# Side-chain edits in a minibinder against Yersinia acylphosphatase

The target was acylphosphatase from Yersinia enterocolitica serotype O:8 / biotype 1B.

Target sequence: MAKVCIAAYVYGVVQGVGFRYSTQRQALALGVTGYARNCDDGSVEVVAYGEQQAVEQLMEWIKQGGPRGARVDRLLTEPYPATPFETFKIRY

Starting binder sequence: SELEILKVLAEYLEKGEFSKVLDELEEYVEESGSKILAEIMEVFLKIKENNPFSPKPEASKQAKAMLKEILEKLEASQ

The two are predicted to dock like this:
Amino acid sequence: MAKVCIAAYVYGVVQGVGFRYSTQRQALALGVTGYARNCDDGSVEVVAYGEQQAVEQLMEWIKQGGPRGARVDRLLTEPYPATPFETFKIRY
Amino acid sequence: SELEILKVLAEYLEKGEFSKVLDELEEYVEESGSKILAEIMEVFLKIKENNPFSPKPEASKQAKAMLKEILEKLEASQ
């Protein structure tokens, strides 16, 4: 029932390993919209919008390490303005 | 075009820049919606997963061989 929107900042070995692509596929399978973007400091910003349980499942997948080629050392989340994204995109 | 994109990726692989190839391929797949590029992405991800701590040259060599074969087939069909 409740839709949520959060911004997650993912630190570790998360660029150059297909993290954005893998996150996009996970999000689409869960019905989560938003985006994943590589940041200049080497982190990935993941903005996720959807049903609370689905967004929580996506965050748990990230917390557990995301794709096998990545390493997630730290995950920082914060509320994001409720933004009904149409799909889940990769941004630059 | 897919051919032009693949040529650029091959250049990065010749320089040993596999991580840059993965980053660029993510963006090209997003922009184009190309099934061919998405399939290449899936293969390159499996190469990376099998070589998480391997030197770039081994992963790059396998990726280069695949890309060369695809380029030859695409150019032959032109």

All structures and binding outcomes described here were predicted by computation, not measured.

(1) Once K48->Q was introduced into the starting binder, the predicted interaction strengthened. The lysine in helix 3 had only rested against target V17. Glutamine kept that contact, reached target G69 and hydrogen-bonded to the V17 backbone, suggesting that a neutral amide suited this loop. This candidate became the parent for further edits.

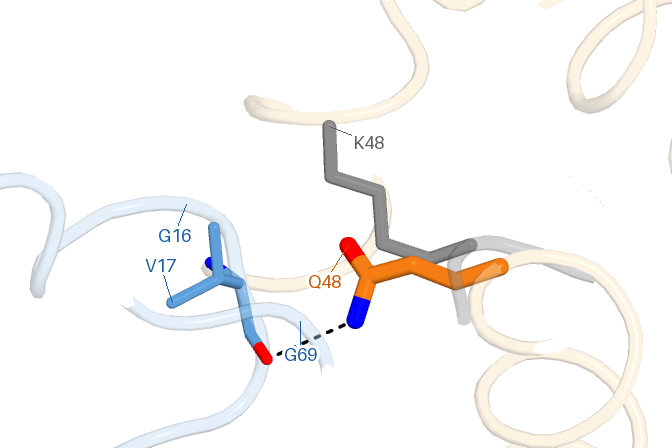
K48->Q beside target G16, V17 and G69, with the old side chain gray, the new one orange and target residues blue. These views use one predicted model apiece and draw its polar contacts as dashes; a bond that most other predictions lack is treated as absent in the text.

(2) With the parent as the baseline, L45->Y/E49->Y sharply lowered predicted affinity. In helix 3, L45 had lain against target Y21 and E49 against target R68. The candidate could not be placed reliably on the target, perhaps because aromatic bulk crowded this face, although neither edit could be singled out. Both were discarded.

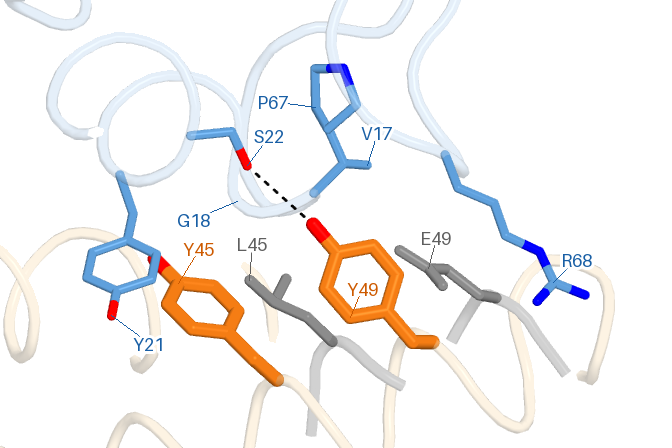
L45->Y/E49->Y with target V17, G18, Y21, S22, P67 and R68.

(3) When S19->E/E27->K/Q48->L was introduced into the parent, modelled binding declined steeply, leaving no dependable complex. Binder S19 and Q48 had hydrogen-bonded to the backbone of target G16 and V17, respectively, while E27 had formed a salt bridge with target R20. A leucine side chain cannot hydrogen-bond and lysine repels arginine, so several causes were plausible. The parent was retained.

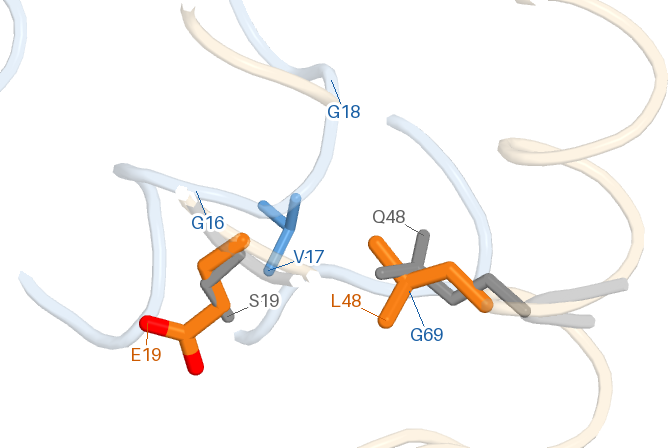
S19->E/Q48->L overlaid on the parent's pose, near target G16, V17, G18 and G69.

(4) Once D23->Q/E30->D was made in helix 2, the computed interaction persisted almost unaltered. Q23 kept its backbone hydrogen bond to target R20 but lost the salt bridge, along with hydrogen bonds to target G16 and N38. D30 preserved contacts with target Q24, K89 and I90 and added a salt bridge to K89, possibly compensating. Neither edit was adopted.

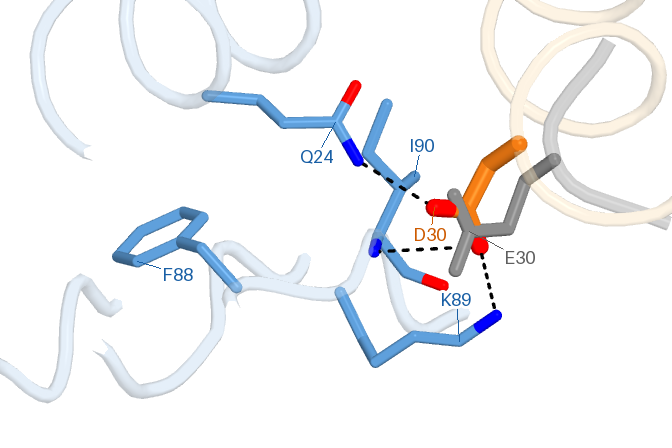
E30->D with target Q24, F88, K89 and I90.

(5) Relative to the parent, E26->D/E31->N greatly lowered expected affinity, and no binding arrangement was convincing. Binder E26 had paired with target R20 and hydrogen-bonded to the backbone of target F19, R20 and Y21; E31 had bonded to target Y92. Carboxylates suit the exposed amides where a helix begins, and aspartate may have fallen short of these, though that edit was not isolated. The pair was dropped.

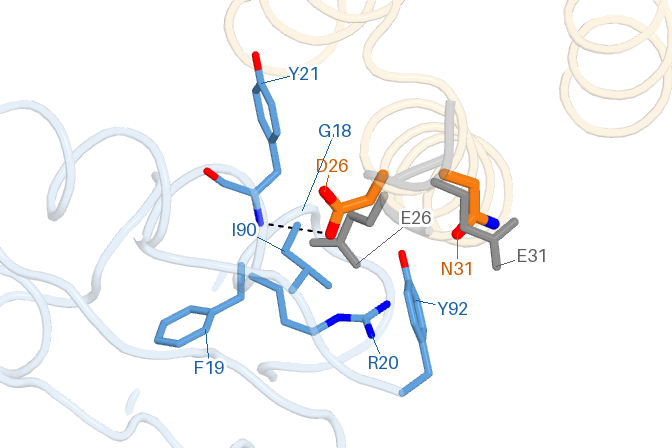
E26->D/E31->N with target G18, F19, R20, Y21, I90 and Y92.

(6) When the parent received E27->K/M41->Y, predicted binding declined severely, and the candidate was set aside. E27 had contacted target R20 and Y92, and M41 had touched target Y21. Without a trustworthy model of the new complex, charge repulsion at position 27 could not be distinguished from crowding at 41.

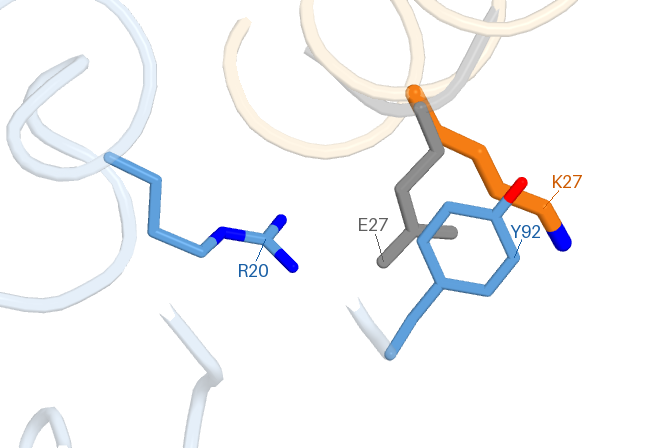
E27->K overlaid on the parent's pose, beside target R20 and Y92.

(7) Once L45->F was introduced alone, the modelled interaction weakened greatly and the binder's placement became uncertain. The space beside target Y21 apparently accommodated leucine but not a rigid aromatic ring, which could also account for candidate 2. Leucine stayed.

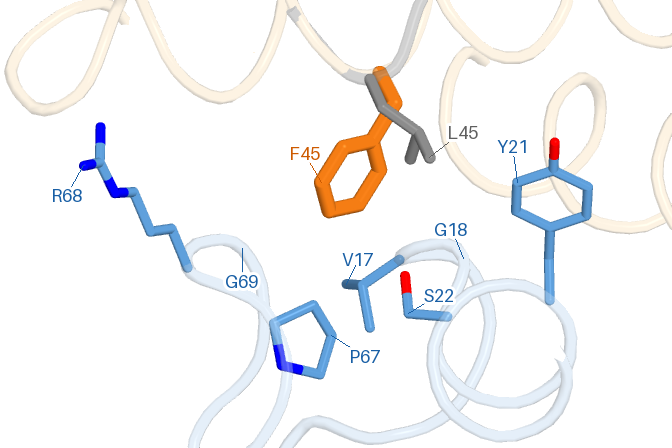
L45->F overlaid on the parent's pose, among target V17, G18, Y21, S22 and P67 to G69.

(8) Against the parent, S19->G lowered predicted affinity and was not kept. Glycine only grazed target G16 and lost serine's hydrogen bond to its backbone. The missing hydroxyl probably mattered, although glycine may also have loosened helix 2 of the binder.

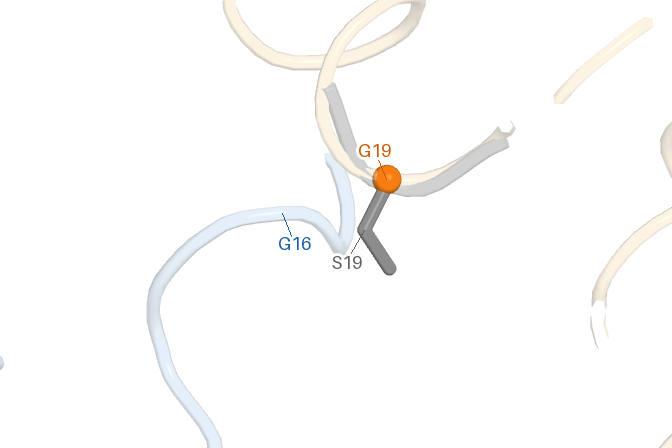
S19->G beside target G16.

(9) When Y12->K/A59->L was introduced into the parent, computed binding improved. Neither position, in helices 1 and 4 respectively, touched the target consistently before or after, so contacts did not explain the gain. An effect on the binder's own fold was possible. Both edits were carried forward.

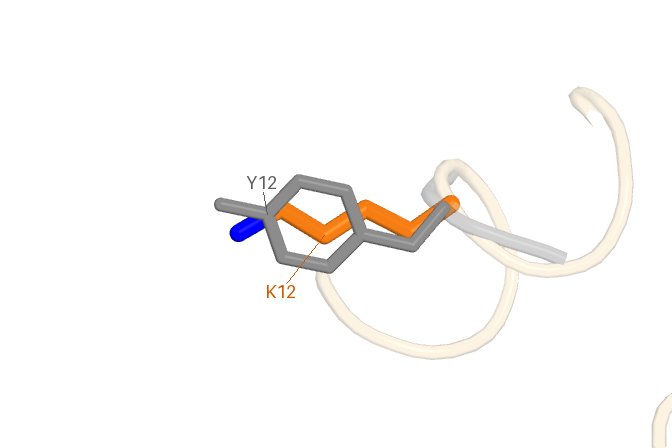
Y12->K, with no target residue near enough to draw.

(10) Once L22->I was made, the predicted interaction remained much the same. Isoleucine lay against target G16 and V17 as leucine had, suggesting that either aliphatic shape fitted. Binder S19 lost its hydrogen bond to target G16 at no evident net cost, so that bond alone might not explain candidate 8. The parent was unchanged.

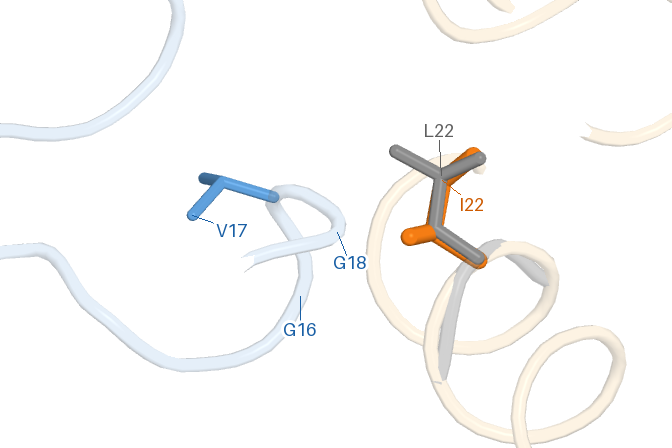
L22->I with target G16, V17 and G18.

(11) With the parent as the baseline, E27->K/E42->D drastically lowered modelled affinity and was rejected. K27 contacted target Y92 but no longer R20. D42 kept its hydrogen bond to target Y21 and salt bridge to target R25, but stopped packing against Y21. Binder D23 also lost hydrogen bonds to target R20 and N38, as did binder E31 to Y92. Charge reversal was a likely contributor, though it had not been tested alone.

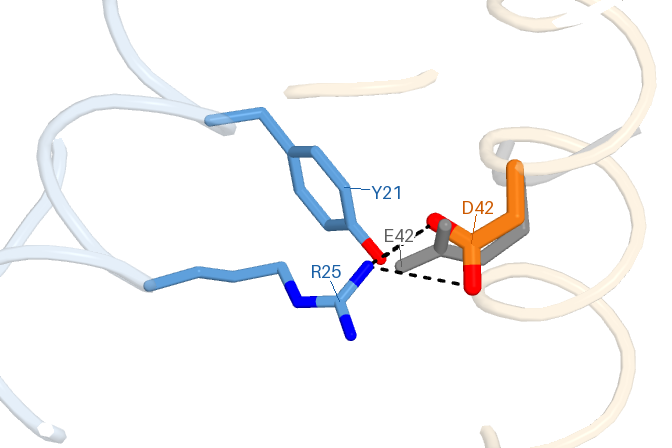
E42->D with target Y21 and R25.

(12) When E27->R/E49->D entered the parent, expected binding declined sharply. D49 still met target R68, whereas R27 lost target R20 while staying against Y92. Hydrogen bonds from binder D23 and E31 to target N38 and Y92 again disappeared. The recurrence supported the inference that a positive charge was poorly tolerated opposite R20. Neither edit was retained.

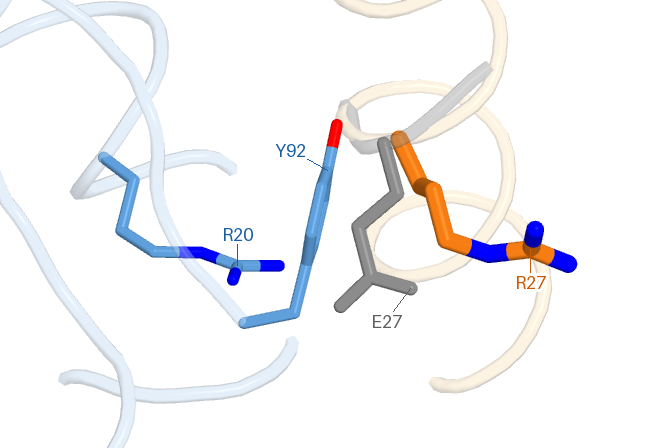
E27->R with target R20 and Y92.

(13) Once E11->N/Q48->K/I70->V was introduced, the computed interaction weakened, so the parent stood. Positions 11 and 70 made no lasting target contact in either form. The restored lysine touched target V17 and G69 without the backbone hydrogen bond, and binder D23 lost its salt bridge to target R20. This agreed with candidate 1, although the other edits may have contributed.

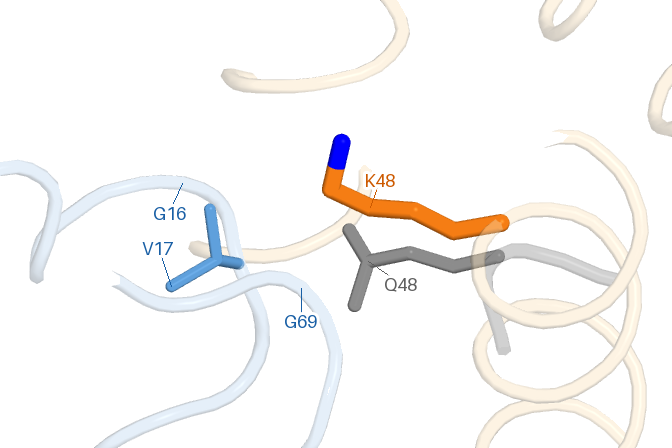
Q48->K with target G16, V17 and G69.

(14) Compared with the parent, E11->K/V29->I/K64->L raised predicted affinity. In helix 2, V29 had scarcely reached target Y21, while isoleucine, one carbon larger, packed against it. Positions 11 and 64 remained without stable target contacts. Fuller hydrophobic packing was a plausible but unisolated cause, and all three edits passed into the new parent.

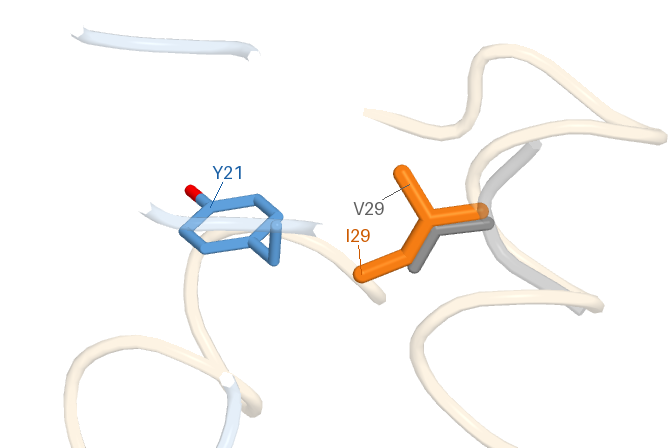
V29->I beside target Y21.

(15) When E42->T/L45->Q/E49->A was introduced, modelled binding held roughly steady. T42 largely withdrew from target Y21, Q45 exchanged Y21 packing for hydrogen bonds to target S22 and the V17 and G18 backbone, and A49 still touched target R68. Binder A38 and M41 gained contacts with target Y21 and G18, respectively, while S19 lost its hydrogen bond to target G16. Gains and losses seemed to cancel, and the parent was kept.

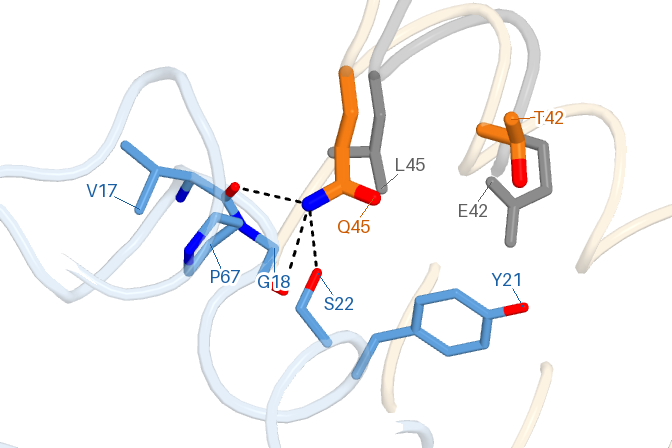
E42->T/L45->Q with target V17, G18, Y21, S22 and P67.

(16) Relative to the parent, E27->Q/E31->Q lowered computed affinity. Q27 replaced the salt bridge to target R20 with a hydrogen bond, Q31 lost hold of target Y92, and binder D23 also lost its salt bridge to R20. The decline was smaller than in candidates with a positive residue at 27, consistent with losing attraction without adding repulsion. Both glutamates stayed.

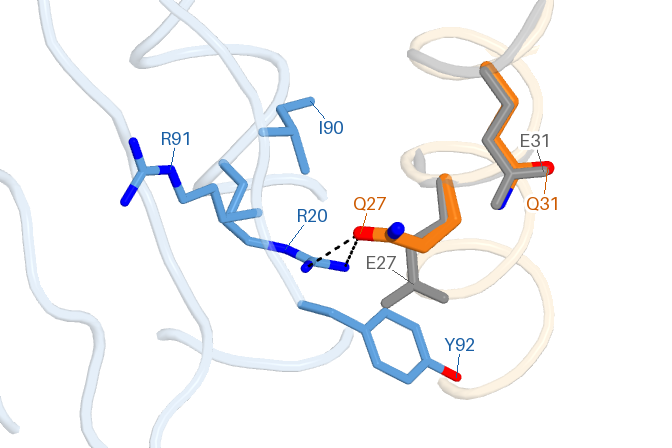
E27->Q/E31->Q with target R20, I90, R91 and Y92.

The best design was candidate 14, which carried E11->K/Y12->K/V29->I/K48->Q/A59->L/K64->L and was predicted, in a confidently modelled complex, to bind far better than the starting binder.

Final binder sequence: SELEILKVLAKKLEKGEFSKVLDELEEYIEESGSKILAEIMEVFLKIQENNPFSPKPELSKQALAMLKEILEKLEASQ

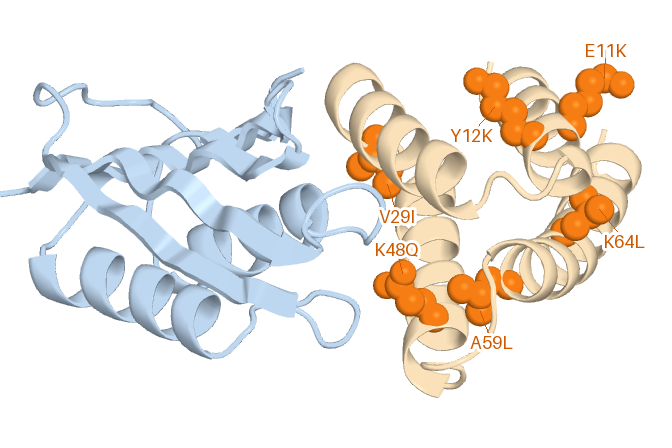
The final complex, with the target pale blue, the binder pale orange and side chains differing from the start as orange spheres.

Overall, the predictions favored an acidic face on binder helix 2, with E26 meeting the backbone of target F19 to Y21, E27 pairing with target R20, and E31 reaching target Y92. Along the target's G16 and V17 loop, they favored serine over glycine at binder position 19, leucine or isoleucine at 22, and glutamine at 48, the only gain traced to a single edit. Around target Y21, the preferred design placed nonaromatic, hydrophobic side chains at 29, 41 and 45, although glutamine at 45 was tolerated alongside smaller residues at 42 and 49. Positions 23 and 30 likewise accepted a joint conservative change. The predictions argued against an aromatic ring at 45 and, on evidence from combined edits only, against a positive charge at 27, shorter side chains at 26 and 31, or neutralizing 27 and 31 together.